Side-chain swaps in a minibinder against nucleoside-triphosphatase ENT71_00760

The target is nucleoside-triphosphatase ENT71_00760, from a Nitrososphaeria archaeon.

Target sequence: MKPTIYVFTGPPGCGKTTAVRIIAERLKANGIPVGGMITNEVRSGGSRTGFELRDISTGETALLAHVGEGAPRVGKYVVFVSNLERLGVSAIIRAVEKGSLVIIDEVGPMELFSQEFINSVEMTLKRSIAAIITVHFKSMHPLAQKVRREATRLIELRRGLPRHEFEGITTEVSEEIASRFGQNVAGE

Starting binder sequence: SREFLRELLRLYEKLARNERELKAQLRFLRKQGAGGGARMRAVQRAYQAHGRRIRERIARLLRRRAQ

The predicted pose of the binder on its target:
């Protein structure tokens, strides 16, 4: 059976991670197994100083990147590829193997330093029941292009999207995923 | 074989990267003074466990070659 792949993209600050979190929380509350990785900003004094990975199924966190000197890097951020692989990649693979909804937030320049990450995304595209993948806005990397091409639905968010439209998107995607797992959407 | 040597090199590169990342994170945490010893110990344990897993992969690869 072909995987059902929802891809979110859009400019920075458009709510990609927020949409994914809302959908994940709703589906978890309805007993649907959810796994994979999600990325959050780390801030100090109002300034973004880095990014943190979270393994969705265990709640474990680790730094993906922070400001500083070193390699590899994206802009001002040093990237901790070992943390991505030990926590993020393992969370993705475990979610696929367990038949969970697989969340990958984000296919972006930091994550693309890891061939193991690339392989785990490709595994998700081939073997998952359903997945939600966020893709860095307008990325030209071959994996990002493949993810967009193989999307069942490609959802472009924009900054300033009206609240009712945003909520409609997350509700619709939640309902479609719940149907794929043979369960009704929560709230009944 | 060439495949064996490439995989072995890749695993040793991952191990070296793991050690560099640990050192960088411990330096960052010391400079910040944040988290006291508990956060530093957790980071150290996570990287050490990951390093052990990489070494186990190397050992398995070497055993397979010997068979």
């Amino acid at each position: 059976m072909k995987p059902t792949i929802y891809v979110f993209t859009g400019p920075p600050g458009c709510g990609k991670t927020t949409a994914v979190r809302i959908i994940a929380e709703r589906l978890k509350a309805n007993g649907i197994p959810v796994g994979g990785m999600i990325t959050n900003e780390v801030r100090s004094g109002g300034s973004r100083t880095g990014f943190e990975l979270r393994d969705i199924s265990t709640g474990e966190t680790a730094l993906l990147a922070h400001v500083g000197e070193g390699a590899p890097r994206v802009g001002k951020y040093v990237v901790f590829v070992s943390n991505l692989e030990r926590l993020g990649v393992s969370a993705i693979i475990r979610a696929v193997e367990k038949g969970s909804l697989v969340i990958i937030d984000e296919v972006g320049p930091m994550e693309l330093f890891s061939q193991e990450f690339i392989n785990s995304v490709e595994m998700t595209l081939k073997r998952s029941i359903a997945a939600i993948i966020t893709v860095h806005f307008k990325s030209m990397h071959p994996l990002a292009q493949k993810v967009r091409r193989e999307a069942t639905r490609l959802i472009e968010l924009r900054r300033g999207l009206p609240r009712h439209e945003f909520e409609g998107i997350t509700t619709e995607v939640s309902e479609e995923i719940a149907s794929r797992f043979g369960q009704n959407v929560a709230g009944e | 074989s060439r495949e064996f040597l490439r995989e072995l090199l890749r695993l040793y590169e991952k191990l070296a990267r793991n050690e560099r990342e640990l050192k960088a994170q411990l330096r960052f945490l010391r400079k910040q003074g944040a988290g006291g010893g508990a956060r530093m110990r957790a980071v150290q344990r996570a990287y050490q466990a990951h390093g052990r897993r990489i070494r186990e992969r190397i050992a398995r690869l070497l055993r397979r070659r010997a068979q």

All structures and binding outcomes here are computational predictions, and none has been measured.

1. The first variant changed the binder's Lys14 to Pro, Glu21 to Ala and Phe28 to Met, all in helix 1. Lys14 had formed salt bridges with target Glu85 and Glu116, and Phe28 had rested on target His66. Glu21 had lain against target Phe80, Val81 and Ser82, hydrogen bonding to the backbone at Val81 and Ser82. Predicted binding suffered badly, and no reliable complex emerged. Lost polar contacts and a helix-breaking proline were both plausible causes. The start remained the working design.

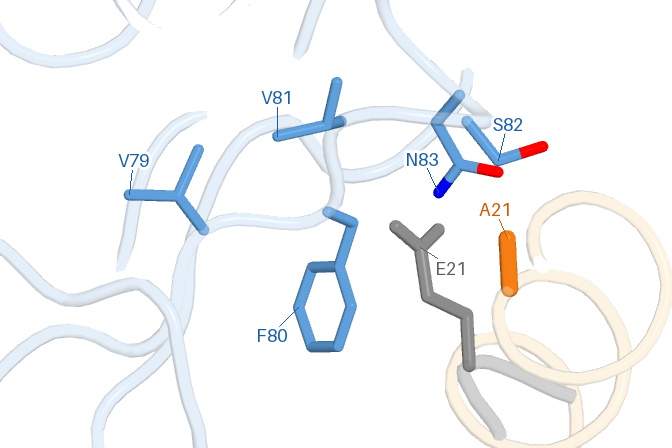
Binder Glu21 to Ala beside target Val79 through Asn83, with the old side chain gray, the new one orange and target residues blue. Dashes in these pictures mark polar contacts in a single prediction; only those that persist from model to model count as bonds in the text.

2. Next came Arg17 to Tyr, Ala24 to Trp and Arg53 to Gln. Arg17 had packed against target Val81 and paired with Glu85, while Ala24 and Arg53 had only grazed target Phe80 and Arg86, respectively. This variant was predicted to bind far less strongly and was dropped. Its placement was uncertain, so crowding by the new aromatic rings was only a guess at the cause.

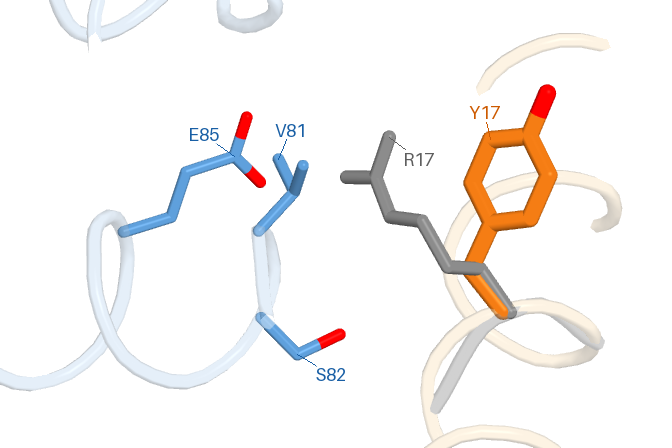
Binder Arg17 to Tyr, overlaid on the earlier pose, near target Val81, Ser82 and Glu85.

3. Glu21 to Ser was tried alone, shortening the side chain that reached the target backbone at Val81 and Ser82. For this swap, predicted binding was much lower, with no dependable pose. Serine can hydrogen bond, but it was probably too short to reach that backbone or cover target Phe80. Glu21 stayed.

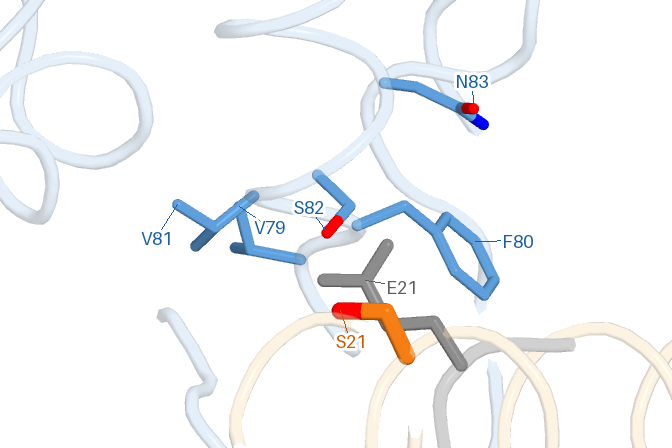
Binder Glu21 to Ser next to target Val79, Phe80, Val81, Ser82 and Asn83.

4. This variant combined Phe28 to Val, Gly36 to Ser in the loop, and Arg39 to Gly in helix 2. Only Phe28 had a steady partner, target His66. The modelled interaction was preserved at about the same strength. Val28 still packed on His66, suggesting that a ring was unnecessary, and the other swapped positions stayed out of contact. Binder Asn18, Gln25 and Gln32 gained hydrogen bonds to target Ser82, Asn83 and His66, respectively, without a net benefit. The working design did not change.

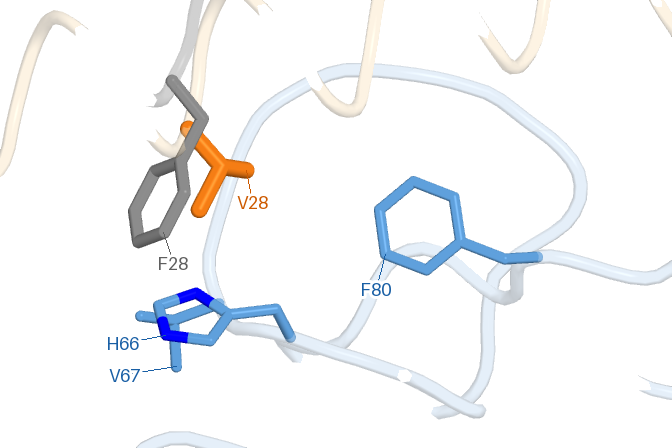
Binder Phe28 to Val beside target His66, Val67 and Phe80.

5. His50 to Trp changed a helix 2 residue that had leaned on target Arg86. In silico, the swap raised the expected affinity for the target. Trp50 kept the Arg86 contact and also packed against target Glu85. The larger ring probably covered more of the aliphatic stems of these charged side chains, and aromatic faces generally sit well against arginine. This became the working design.

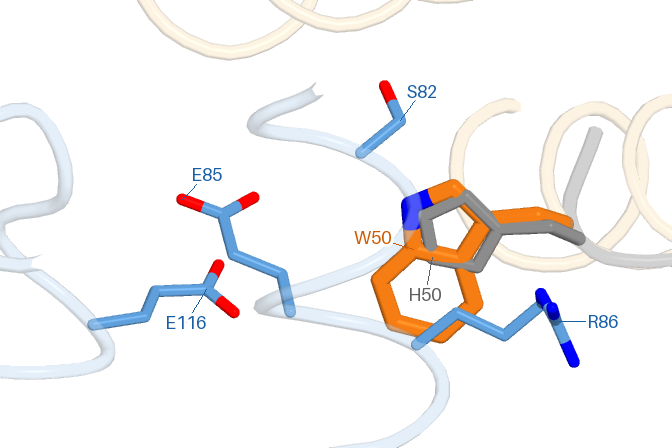
Binder His50 to Trp with target Ser82, Glu85, Arg86 and Glu116.

6. On the Trp50 background, Lys14 to Gln neutralized the residue that had paired with target Glu85 and Glu116. Predicted binding suffered. Gln14 merely brushed those glutamates and target Ser82, and the salt bridges were gone. A polar but uncharged side chain was apparently a poor substitute beside this acidic patch, and Lys14 was kept.

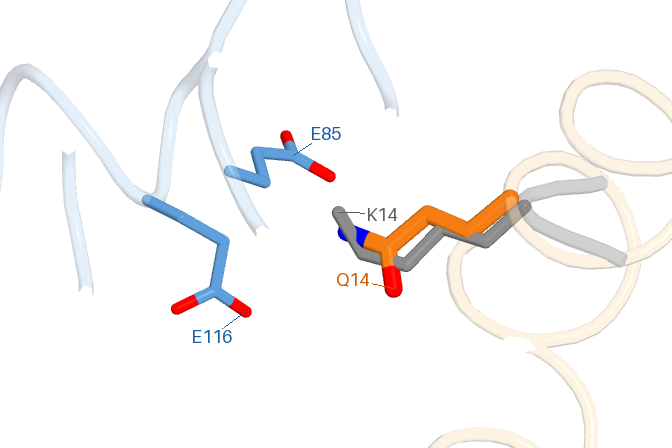
Binder Lys14 to Gln facing target Glu85 and Glu116.

7. Lys14 to Pro replaced the same salt-bridging lysine, this time without the accompanying swaps of variant 1. The variant was predicted to bind less strongly and was set aside. Pro14 had no lasting contact with the target. Proline may have strained helix 1, but since glutamine also fell short, loss of the positive charge was the simplest shared explanation.

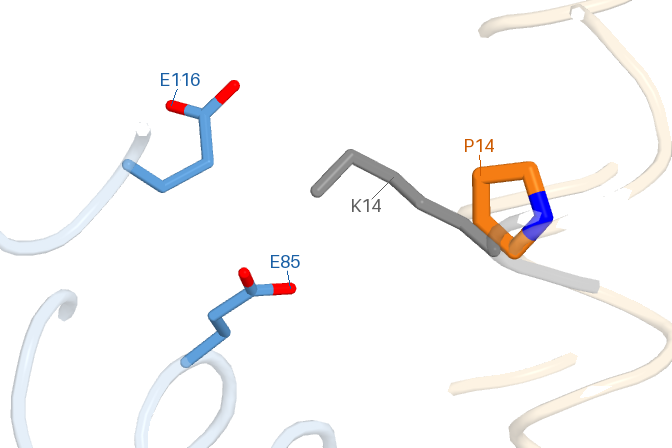
Binder Lys14 to Pro near target Glu85 and Glu116.

8. Glu21 to Tyr, Tyr47 to Ser and Trp50 to Asp went in together. Glu21 had gripped the target's Phe80 to Ser82 stretch, Tyr47 had packed and hydrogen bonded with target Asn83, and Trp50 had covered target Glu85 and Arg86. Computed binding was far lower, and the complex could not be placed with confidence. The rejected variant had removed aromatic packing from helix 2, put an acid near target Glu85 and replaced the backbone-binding carboxylate, any of which might have hurt.

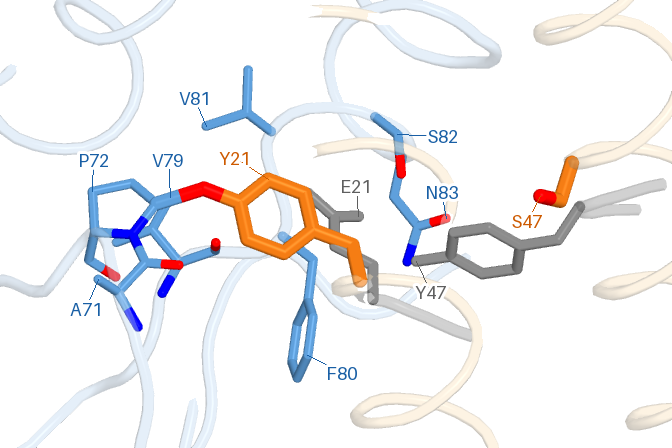
Binder Glu21 to Tyr and Tyr47 to Ser, with target Ala71, Pro72 and Val79 through Asn83.

9. The next swaps were Asn18 to Lys, Ala46 to Asp and Arg57 to Ile. Asn18 had lightly touched target Ser82, Ala46 had sat against target Arg86, and Arg57 had made a salt bridge to target Glu116. In this variant, the predicted interaction was greatly weakened, with no trustworthy pose. Isoleucine could not replace that salt bridge, but the other swaps may have mattered as much. None was carried forward.

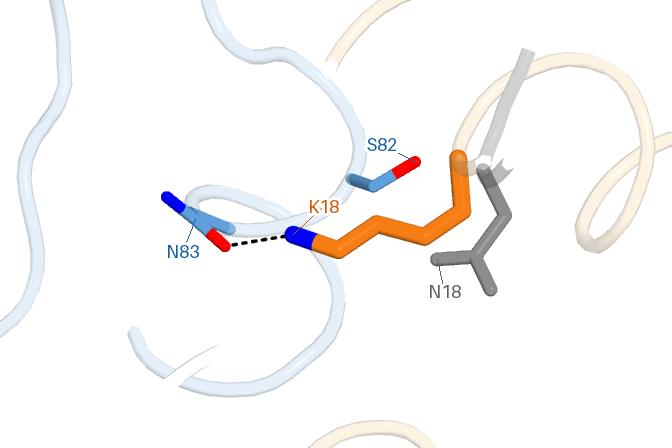
Binder Asn18 to Lys beside target Ser82 and Asn83.

10. Arg17 to Met changed a residue that had both packed on target Val81 and paired with target Glu85. In silico, the expected affinity was essentially unaltered. Met17 retained the Val81 packing without the salt bridge, which suggested that a long, flexible stem mattered more here than charge. The tyrosine of variant 2 had come with other swaps and did not test that idea. The working design kept Arg17.

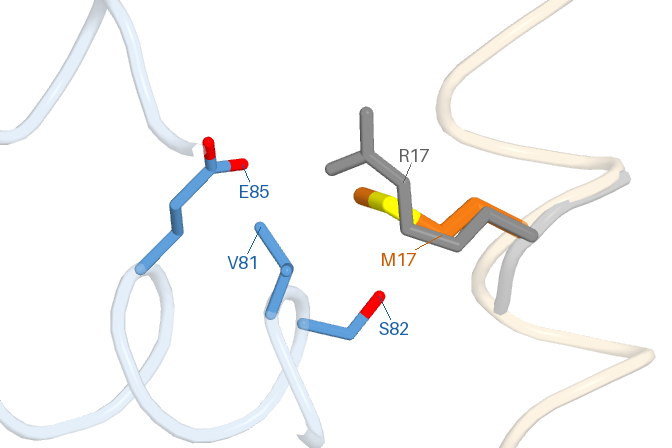
Binder Arg17 to Met with target Val81, Ser82 and Glu85.

11. This variant made the swaps Gln25 to Glu, Phe28 to Val and Trp50 to Tyr. The old residues had packed on target Phe80, on His66, and on Glu85 and Arg86, respectively. Predicted binding improved. Glu25 kept Phe80, reached target Leu63 and hydrogen bonded to target Asn83, while Val28 stayed on His66. Tyr50 retained the tryptophan's packing, added target Ser82 and hydrogen bonded to Glu85. Elsewhere, binder Gln32 gained a hydrogen bond to His66, Tyr47 settled against Ser82, and Glu21 traded its Ser82 packing for a hydrogen bond to that side chain. The richer polar network may have helped, though no single swap could be credited. All three entered the working design.

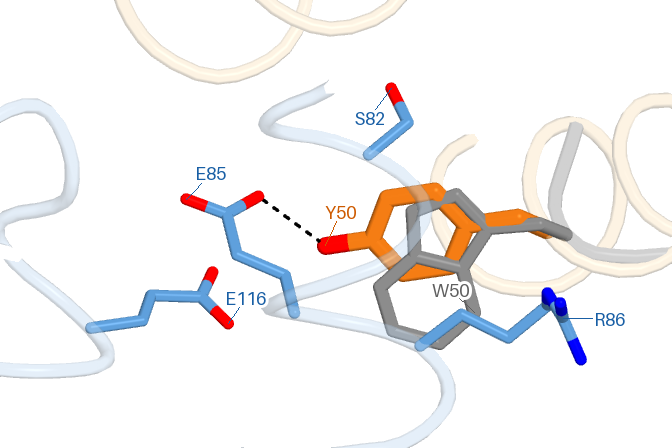
Binder Trp50 to Tyr among target Ser82, Glu85, Arg86 and Glu116.

12. Tyr12 to Arg, Arg39 to Ala and Ile54 to Leu involved residues with no steady target contact. The variant was predicted to bind far less strongly, gave no reliable pose and was discarded. Interface contacts did not explain this. Disturbed packing between the binder's own helices was one possibility.

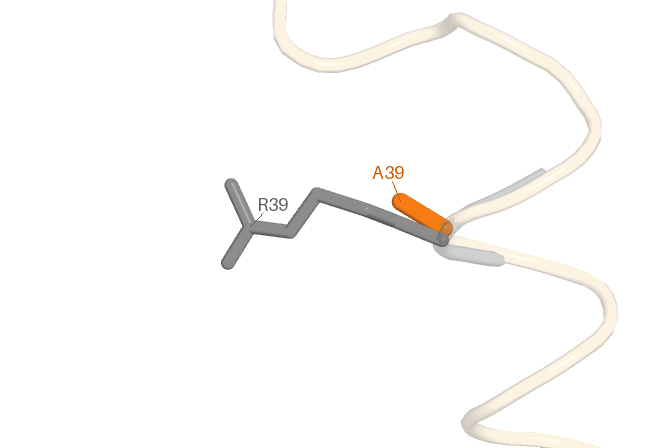
Binder Arg39 to Ala, overlaid on the earlier pose, with no target residue close enough to draw.

13. Arg27 to Gln altered a helix 1 residue that had only skimmed target Glu69. For this swap, predicted binding was much lower, and the binder's position became uncertain. So faint a contact hardly accounted for the drop, although longer-range attraction to Glu69 might have contributed. Arg27 was retained.

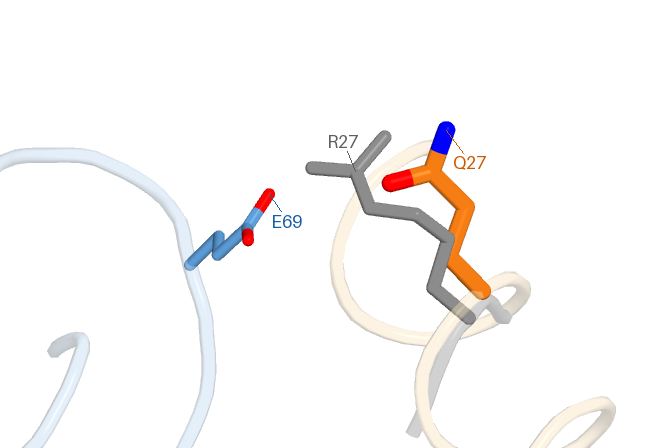
Binder Arg27 to Gln, overlaid on the earlier pose, near target Glu69.

14. Lys23 to Pro, Ala24 to Ile and Ala46 to Lys followed. Lys23 had no regular partner, Ala24 had grazed target Glu69 and Phe80, and Ala46 had packed on target Arg86. The modelled interaction was severely weakened, leaving no credible pose, so the swaps were dropped. A mid-helix proline, extra bulk near Phe80 and a positive charge beside Arg86 were all possible causes.

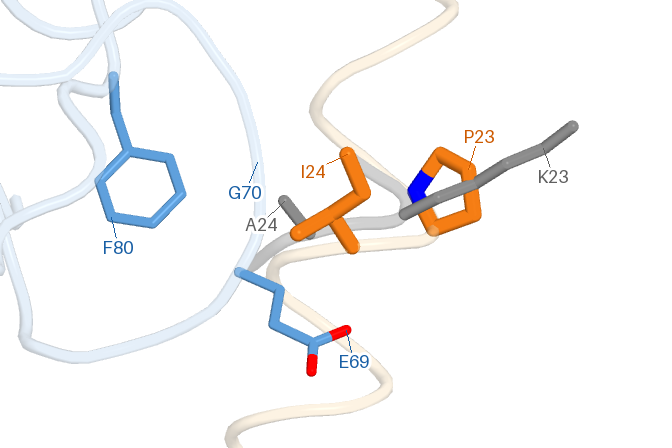
Binder Ala24 to Ile and Lys23 to Pro, overlaid on the earlier pose, with target Glu69, Gly70 and Phe80.

15. This variant changed Glu21 to Gln, Ala24 to Val and Glu25 to Arg. All three old residues had been near target Phe80, with Glu21 hydrogen bonding to target Val81 and Ser82, and Glu25 to target Asn83. In silico, the expected affinity fell sharply. Gln21 still packed on Phe80 and bonded to the target backbone, now at Ala71 and Val79 as well, but lost the bond to the Ser82 side chain. Val24 packed on target Val78 and Phe80, while Arg25 kept target Leu63 and Phe80 but lost the Asn83 bond. The added contacts apparently did not compensate for the lost bonds or the shift toward positive charge, and the working design stood.

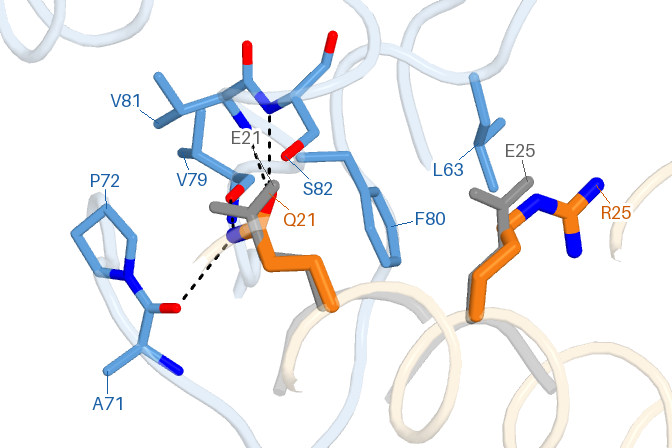
Binder Glu21 to Gln and Glu25 to Arg, with target Leu63, Ala71, Pro72 and Val79 through Ser82.

16. Arg10 to His changed a helix 1 residue that had no consistent contact with the target. Predicted binding suffered heavily, with no dependable complex, and the swap was not kept. The contacts offered no explanation.

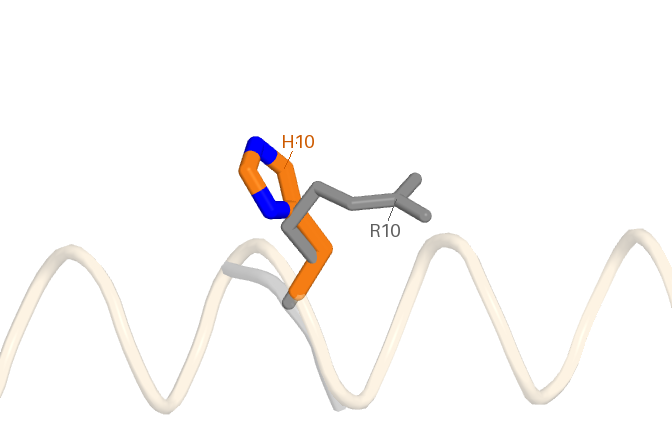
Binder Arg10 to His, overlaid on the earlier pose, with no target residue near enough to draw.

The best design overall was variant 11, which differed from the start by Gln25 to Glu, Phe28 to Val and His50 to Tyr. It was predicted to bind far better than the start, with a confidently modelled interface.

Final binder sequence: SREFLRELLRLYEKLARNERELKAELRVLRKQGAGGGARMRAVQRAYQAYGRRIRERIARLLRRRAQ

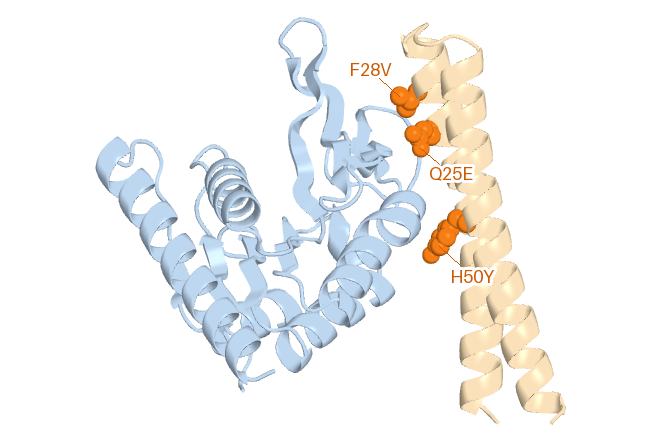
The whole final complex, with the target pale blue, the binder pale orange and the side chains that differ from the start as orange spheres.

The predictions favored a binder anchored on the target's Phe80 to Arg86 stretch. In helix 1, that meant Glu21, long enough to bond to the backbone at target Val81 and Ser82, flanked by Asn18 bonding to target Ser82 and Glu25 to target Asn83. Position 14 did best with a positive charge facing target Glu85 and Glu116, whereas position 17 accepted an uncharged chain against target Val81. Valine sufficed at position 28, meeting target His66 alongside binder Gln32.

In helix 2, the predictions favored a large aromatic at position 50 over target Glu85 and Arg86, with tyrosine also supplying a hydrogen bond. Binder Tyr47 on target Ser82 and Asn83, Ala46 on Arg86, Arg53 bonding to Arg86 and Ser90, and Arg57 paired with Glu116 completed that face, though none was tested alone.

The clearest changes to avoid were shortening Glu21 and neutralizing Lys14. Helix prolines and bulkier residues at position 24 appeared only in variants with weaker predicted binding, mostly alongside other swaps. The predictions also favored keeping binder Arg10 and Arg27, even though they made little or no contact with the target.